# Reading a nanobody interface on a carrier protein

A serine in an Asp-Ser-Leu motif marks this site, the motif where carrier proteins typically receive their phosphopantetheine arm. The target is a phosphopantetheine attachment site from Bacteroidales, possibly one domain of a larger protein, and the binder is a 125-residue nanobody. Every structure here is computed and every binding outcome inferred from those structures, with nothing measured.

Target sequence: MEELKKKLEDILDVETVNDEDVLEEFDYWDSLAILSIISMASESYKKTFKAADIRECKTIGDLCKLILN

Starting nanobody: QVQLVESGGGSVQAGGSLRLSCAASGYTSSIGPLGWFRQAPGKEREGVAALLKANGITYYADSVKGRFTVSLDNAKNTVYLQMNSLKPEDTALYYCAAVTAVPVSPDEIVYKRYWGQGTQVTVSA

Here is the predicted structure of the unmutated complex.
Amino acid sequence: MEELKKKLEDILDVETVNDEDVLEEFDYWDSLAILSIISMASESYKKTFKAADIRECKTIGDLCKLILN
Amino acid sequence: QVQLVESGGGSVQAGGSLRLSCAASGYTSSIGPLGWFRQAPGKEREGVAALLKANGITYYADSVKGRFTVSLDNAKNTVYLQMNSLKPEDTALYYCAAVTAVPVSPDEIVYKRYWGQGTQVTVSA
């Protein structure tokens, strides 16, 4: 969990993320962030996602549950 | 130091075509996603097209689908944006962006986003 959040902080260019944070409110939440998350999930967690899977998440908590499940 | 250099901008009449290039240099790690963004005067910057090298996933904004094509030359680390059937509303400053994956230890990767300085595209009616 903490390692995943650290990678998300890098991708979104923020110091801290919390489970309740709304993804669309991050300045860097865009297509490049979504592609970065897909790449990171494959590389570090061996999970394959489509862009739609990532876009369906609303919060950081949702995204973490998706990747770690 | 990572640098992104855009080229290929210019002026063209509506219906015309342009090809933008973005050469990436100065990195020692894998390049992840690459993309094109644009910003028209008085508007927010918007994503236009993006590509994930590893699995070939592409993204296009609805306003450019069928007209623009993003591609990558792996040997040159250069991403292209082929813009066809240009419209006056495509007038903007076009930016290249890239995300690098930097290994800081055997099991830890850091992600960084880099931006180019932009190249102007002007489409006359």

Numbering runs sequentially along each chain and follows no antibody scheme. Each candidate carries one edit to the template, meaning the best design so far, and is compared with it.

## 1. Pro33Leu

Would the binder bind better or worse after Pro33Leu, in CDR1?

Prediction: Worse. Pro33 rests against Leu35 and Ser36 in a target helix, whereas the leucine candidate cannot be placed reliably on the target. Proline's compact ring may both fit this surface and hold the loop in shape.

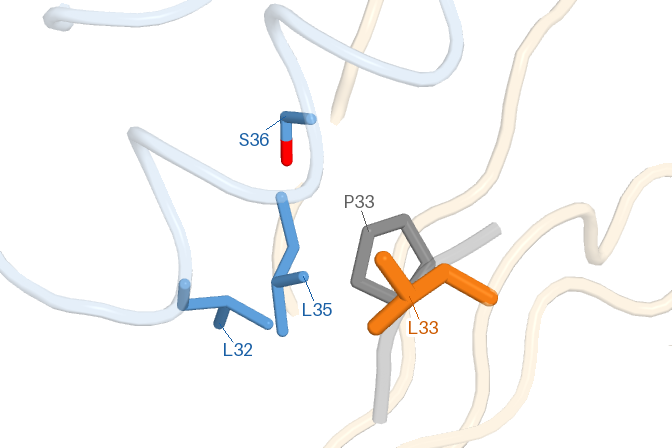
Pro33Leu near target Leu32, Leu35 and Ser36, with the old side chain gray, the new one orange and target residues blue. In every panel, a dashed line is a polar contact in that particular model; a bond that most other predictions lack is treated as absent in the text.

## 2. Leu52Pro

Would Leu52Pro, in CDR2, be preferred over the template?

Prediction: No, the template binds better. Leu52 lies against the target's Leu35 and Ser39, and with proline the model settles on no convincing arrangement. Proline reaches less far and restricts the backbone, and either could matter.

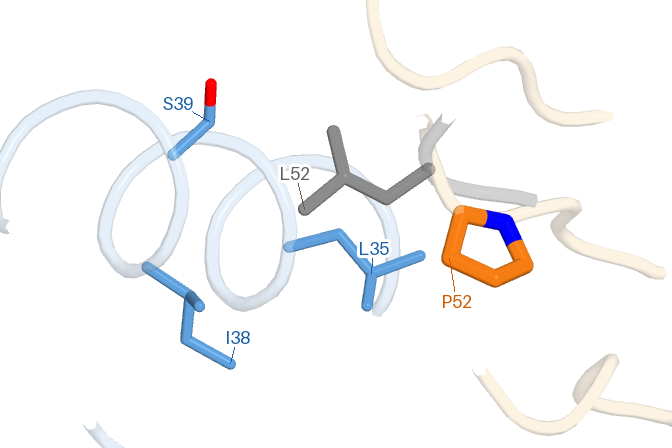
Leu52Pro beside target Leu35, Ile38 and Ser39.

## 3. Arg113Phe

Does Arg113Phe, in CDR3, retain less predicted affinity than the template?

Prediction: Yes, far less. Arg113 does two jobs, lying along the target's Tyr28 and Leu32 while forming a salt bridge with its Asp30. Phenylalanine offers nonpolar surface but no charge, and the candidate's placement becomes uncertain.

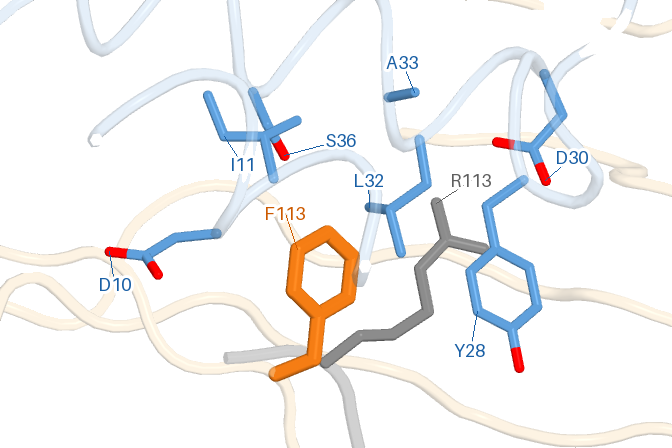
Arg113Phe with target residues including Tyr28, Asp30 and Leu32.

## 4. Arg113Leu

Can Arg113Leu be regarded as beneficial for engaging the target?

Prediction: No, it is strongly detrimental. Again no dependable complex emerges. Leucine might imitate arginine's hydrocarbon stem, but it cannot pair with the target's Asp30.

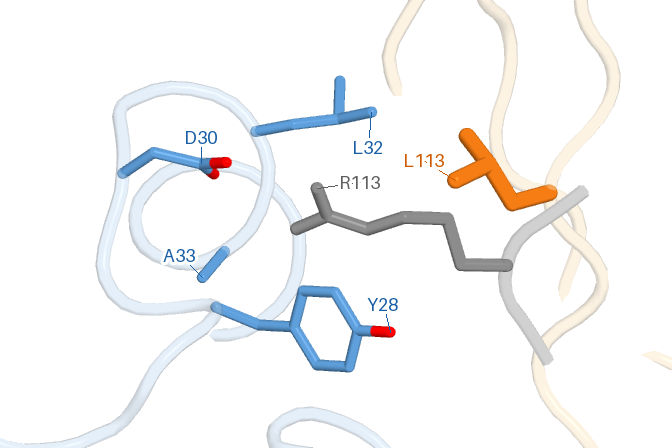
Arg113Leu near target Tyr28, Asp30, Leu32 and Ala33.

## 5. Arg113Val

What is the effect of Arg113Val on binding?

Prediction: Negative, and strongly so. The binder's position is again unresolved. Short, branched valine gives up both the charge and the reach that arginine brings to the target's loop at Tyr28 and Asp30.

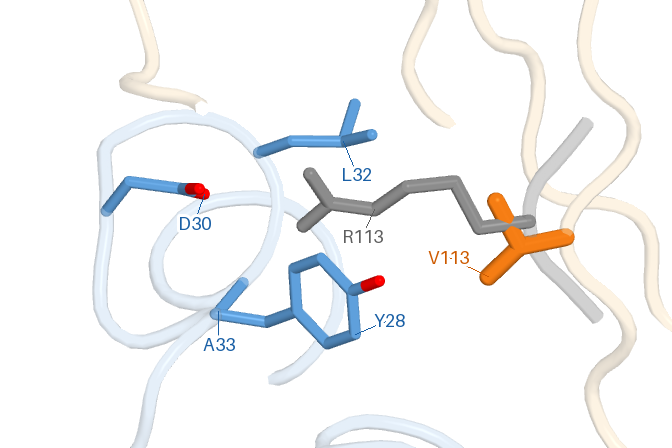
Arg113Val near target Tyr28, Asp30, Leu32 and Ala33.

## 6. Gly32Lys

Which tag fits Gly32Lys, in CDR1: better, worse or tie?

Prediction: Better, by a wide margin, and this candidate becomes the template. Gly32 has no stable contact, while lysine forms a salt bridge with the target's Glu43. Elsewhere, binder Tyr111 gains a backbone hydrogen bond to target Asp10, and binder Ile57 leaves target Leu35. The charge pair is a tempting explanation, but replacing glycine can also steady a loop.

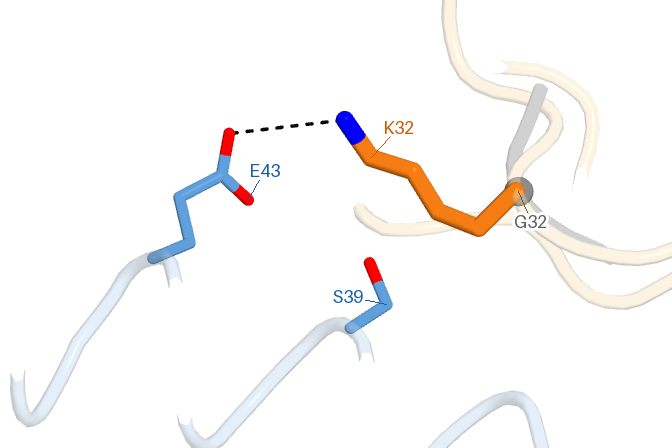
Gly32Lys beside target Ser39 and Glu43.

## 7. Tyr111Arg

Would the binder bind better or worse after Tyr111Arg, in CDR3?

Prediction: Much worse. Besides its backbone hydrogen bond, Tyr111 fits against the target's Lys7, Asp10, Ile11 and Met40. Arginine trades all this for a salt bridge with target Glu43, and binder Trp115 loses its hydrogen bond to target Tyr28. A charge pair seems a poor substitute for a well-seated ring.

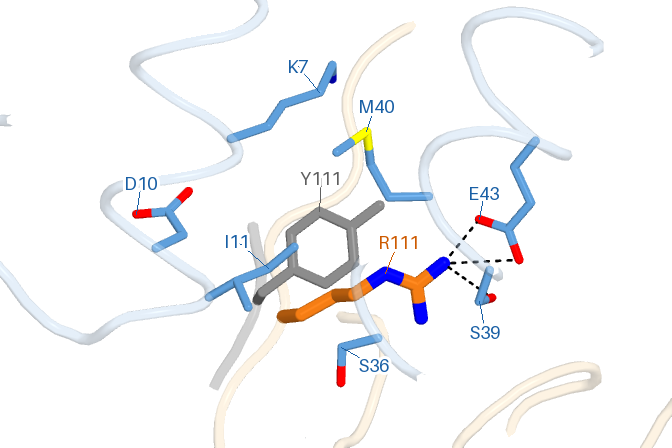
Tyr111Arg with target residues including Lys7, Asp10, Ile11, Met40 and Glu43.

## 8. Tyr111Trp

Would Tyr111Trp be preferred over the template?

Prediction: No, the template binds better. Tryptophan keeps the backbone hydrogen bond and the contacts with target Asp10, Ile11 and Met40, but exchanges Lys7 for Ser36 and Ser39. Keeping a ring may be why it costs less than arginine, though tyrosine's shape appears to fit best.

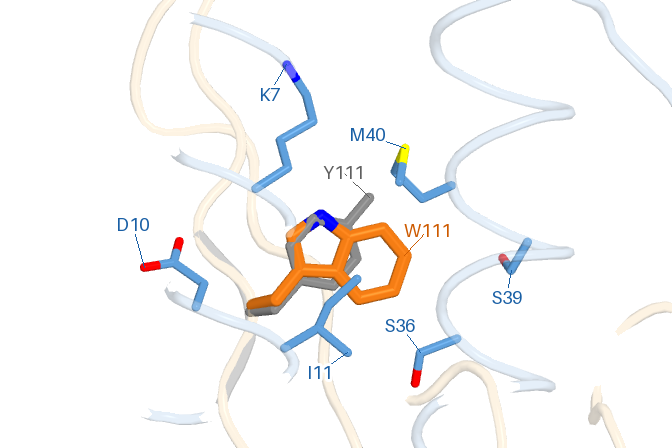
Tyr111Trp among target Lys7, Asp10, Ile11, Ser36, Ser39 and Met40.

## 9. Leu51Trp

Does Leu51Trp, in CDR2, retain less predicted affinity than the template?

Prediction: Yes, far less. Both side chains only graze the target's Leu35. Binder Ile57 even regains contact with that leucine, and binder Trp115 settles against target Tyr28, so the contacts do not explain the loss. The bulky ring may disturb the nanobody's own packing.

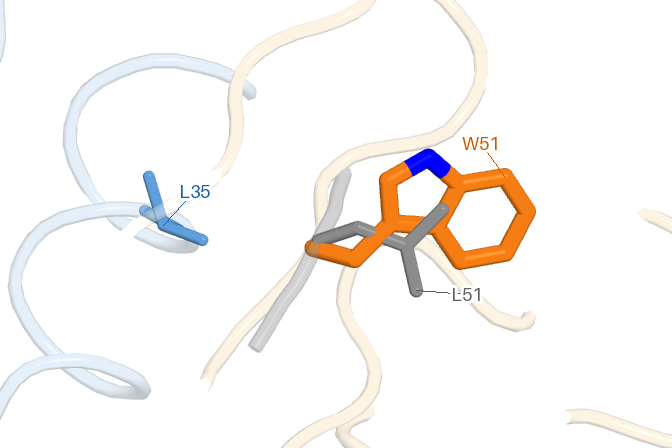
Leu51Trp near target Leu35.

## 10. Lys32Asp

Can Lys32Asp be regarded as beneficial for engaging the target?

Prediction: No, it is about neutral, and the template keeps Lys32. Aspartate loses the salt bridge with target Glu43 and makes no lasting contact of its own. Since reversing the charge costs so little, that bridge is unlikely to explain the earlier gain over glycine by itself.

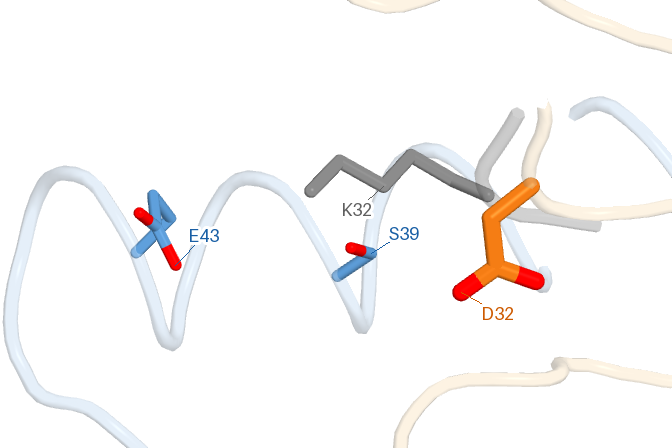
Lys32Asp beside target Ser39 and Glu43.

## 11. Leu51Asp

What is the effect of Leu51Asp on binding?

Prediction: Negative, by a large margin. Aspartate, like leucine, only brushes the target's Leu35, while binder Tyr111 stops resting against target Asp10. With both bulk and charge faring badly, Leu51 probably supports the binding surface from within the nanobody.

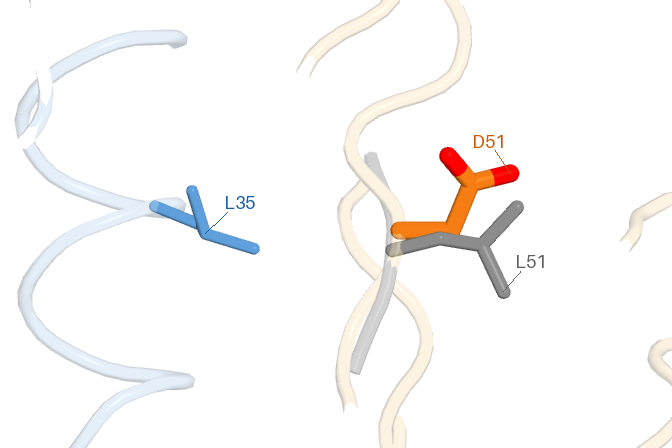
Leu51Asp near target Leu35.

## 12. Leu34Met

Which tag fits Leu34Met, in CDR1: better, worse or tie?

Prediction: Better, so the template now carries Met34 alongside Lys32. Neither leucine nor methionine has much contact with the target's Leu32, but binder Trp115 now leans against target Tyr28. The benefit may be indirect, with flexible methionine letting nearby residues settle.

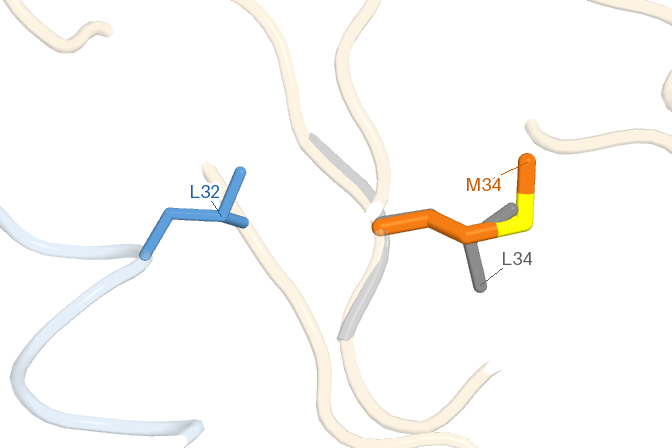
Leu34Met near target Leu32.

## 13. Arg113Glu

Would the binder bind better or worse after Arg113Glu?

Prediction: Much worse. No trustworthy binding arrangement is found. Glutamate would put a negative charge where arginine pairs with the target's Asp30, probably turning attraction into repulsion.

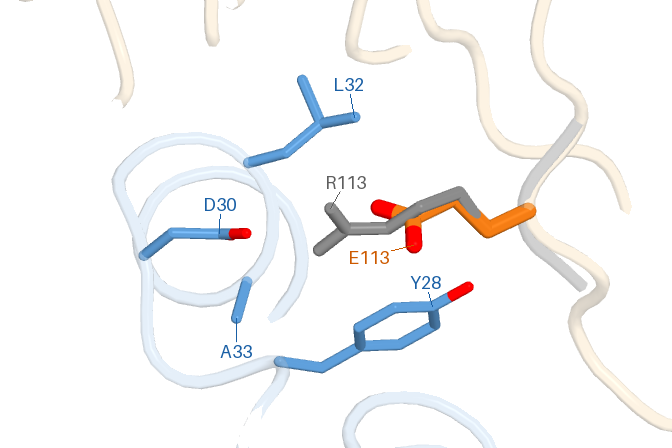
Arg113Glu, laid onto the earlier design's pose, near target Tyr28, Asp30, Leu32 and Ala33.

## 14. Leu52Ile

Would Leu52Ile be preferred over the template?

Prediction: No, the template binds better. In this template Leu52 meets the target's Ser39. Isoleucine turns to Leu35 and Ile38 instead, and binder Trp115 no longer leans on target Tyr28. The new hydrophobic partners look attractive, but isoleucine, like proline, constrains the backbone more than leucine and may seat the binder less well.

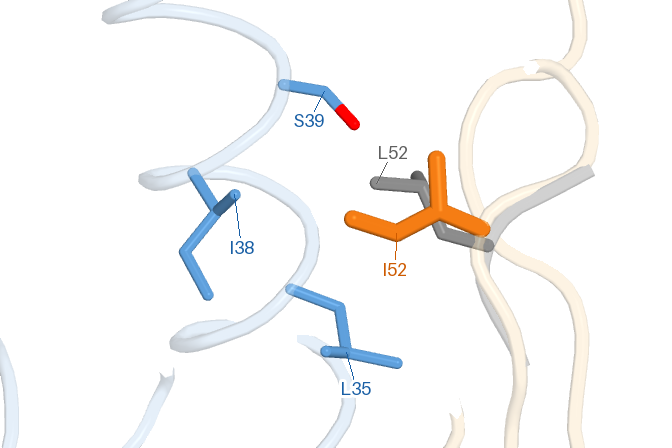
Leu52Ile beside target Leu35, Ile38 and Ser39.

## 15. Lys32Tyr

Does Lys32Tyr retain less predicted affinity than the template?

Prediction: Yes, far less. Tyrosine lies against target Ser39 in place of the salt bridge to Glu43. Binder Leu52 picks up target Leu35, while binder Trp115 loses its packing against target Tyr28. Aspartate also lacks the bridge and ties with lysine, so the bulky ring is the likelier cause.

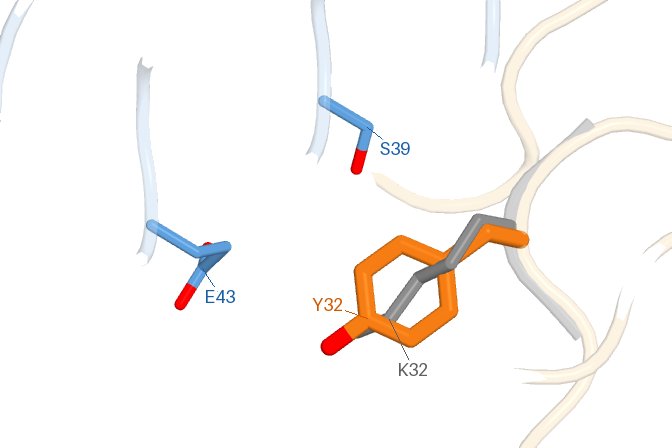
Lys32Tyr beside target Ser39 and Glu43.

## 16. Arg113Gln

Can Arg113Gln be regarded as beneficial for engaging the target?

Prediction: No, it is strongly detrimental. Glutamine can donate hydrogen bonds, yet the modelled complex is unreliable. Polarity alone apparently cannot replace arginine's length and charge opposite the target's Asp30.

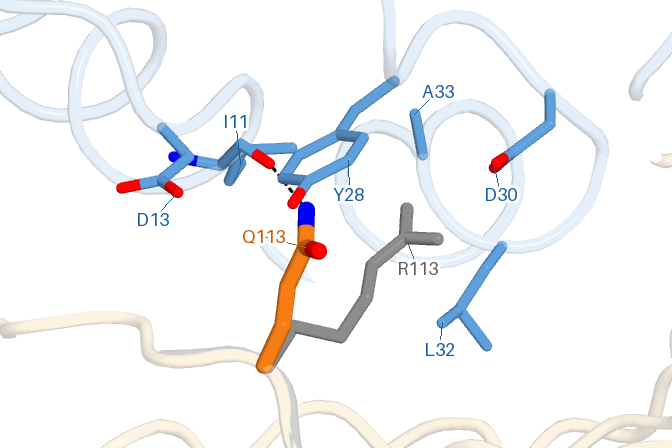
Arg113Gln with target residues including Tyr28, Asp30 and Leu32.

## 17. Arg113Val

What is the effect of Arg113Val on binding, with Lys32 and Met34 in place?

Prediction: Negative, and again strongly. The candidate still has no well-defined position on the target. The CDR1 edits do not appear to compensate for losing arginine's contacts with target Tyr28, Asp30 and Leu32.

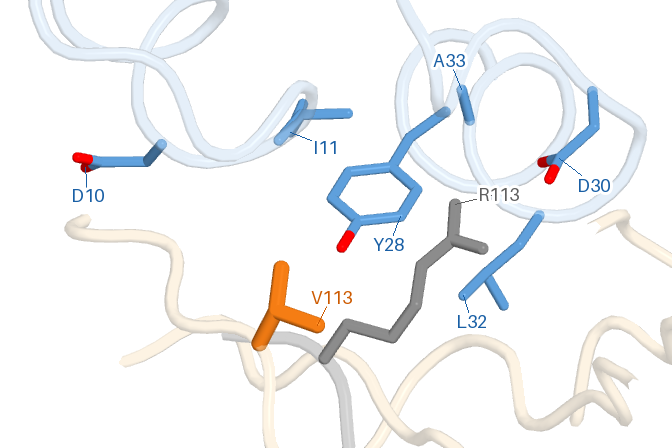
Arg113Val with target residues including Tyr28, Asp30 and Leu32.

## 18. Val110Arg

Which tag fits Val110Arg, in CDR3: better, worse or tie?

Prediction: Better, and Arg110 joins the template. Valine hardly reaches the target's Asp10, whereas arginine lies against it and forms a salt bridge. The edit probably helps because it adds a complementary charge while neighbouring Tyr111 keeps its contacts.

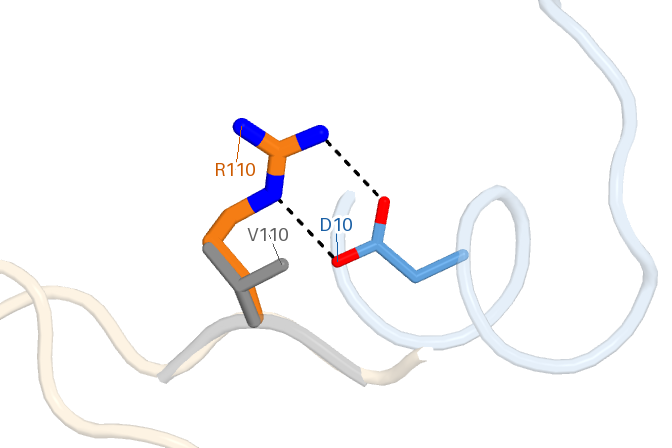
Val110Arg beside target Asp10.

## 19. Gly35Pro

Would the binder bind better or worse after Gly35Pro, in CDR1?

Prediction: Much worse. Glycine only skims the target's Leu32, while proline presses against Leu32 and Leu35 and the binder shifts. Binder Arg113 gains a hydrogen bond to the backbone of target Tyr28, but binder Trp115 loses its hydrogen bond to that residue and binder Pro33 leaves target Leu32. The ring seems to fill space that the original fit needs.

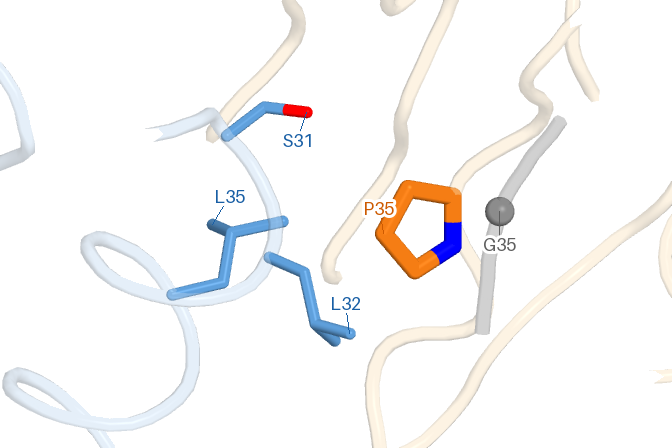
Gly35Pro near target Ser31, Leu32 and Leu35.

## What this target wants

The best design combines Gly32Lys, Leu34Met and Val110Arg. It is predicted to bind far better than the starting nanobody, with a confidently modelled interface.

Final nanobody: QVQLVESGGGSVQAGGSLRLSCAASGYTSSIKPMGWFRQAPGKEREGVAALLKANGITYYADSVKGRFTVSLDNAKNTVYLQMNSLKPEDTALYYCAAVTAVPVSPDEIRYKRYWGQGTQVTVSA

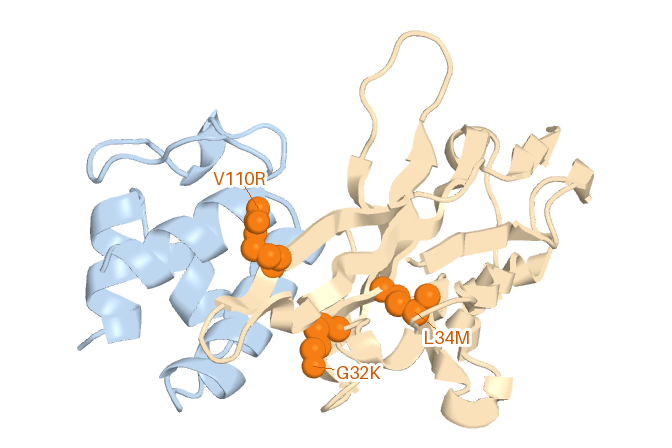
The whole final complex, with the target pale blue, the binder pale orange and side chains that differ from the start as orange spheres.

The predictions favor arginine at binder position 113, where it pairs with target Asp30 and lies along Tyr28 and Leu32. Every replacement tried there fares far worse. They also favor tyrosine at 111 for the patch formed by target Lys7, Asp10, Ile11 and Met40, with arginine at 110 to meet Asp10.

Along the target helix from Ser31 to Ser39, the predictions favor the binder's compact Pro33 and its Leu52. Binder Phe37 and Val99 cover target Leu32, Tyr59 meets target Ser31, and Trp115 engages target Tyr28, although none of these four is tested by an edit.

At binder position 32, lysine and aspartate do about equally well, and both are favored over glycine or tyrosine. Positions with little target contact matter too: the predictions prefer methionine at 34, glycine at 35 and leucine at 51. They argue against proline at 35 or 52, a bulky ring or negative charge at 51, and any edit that buys new contacts by unseating the existing fit.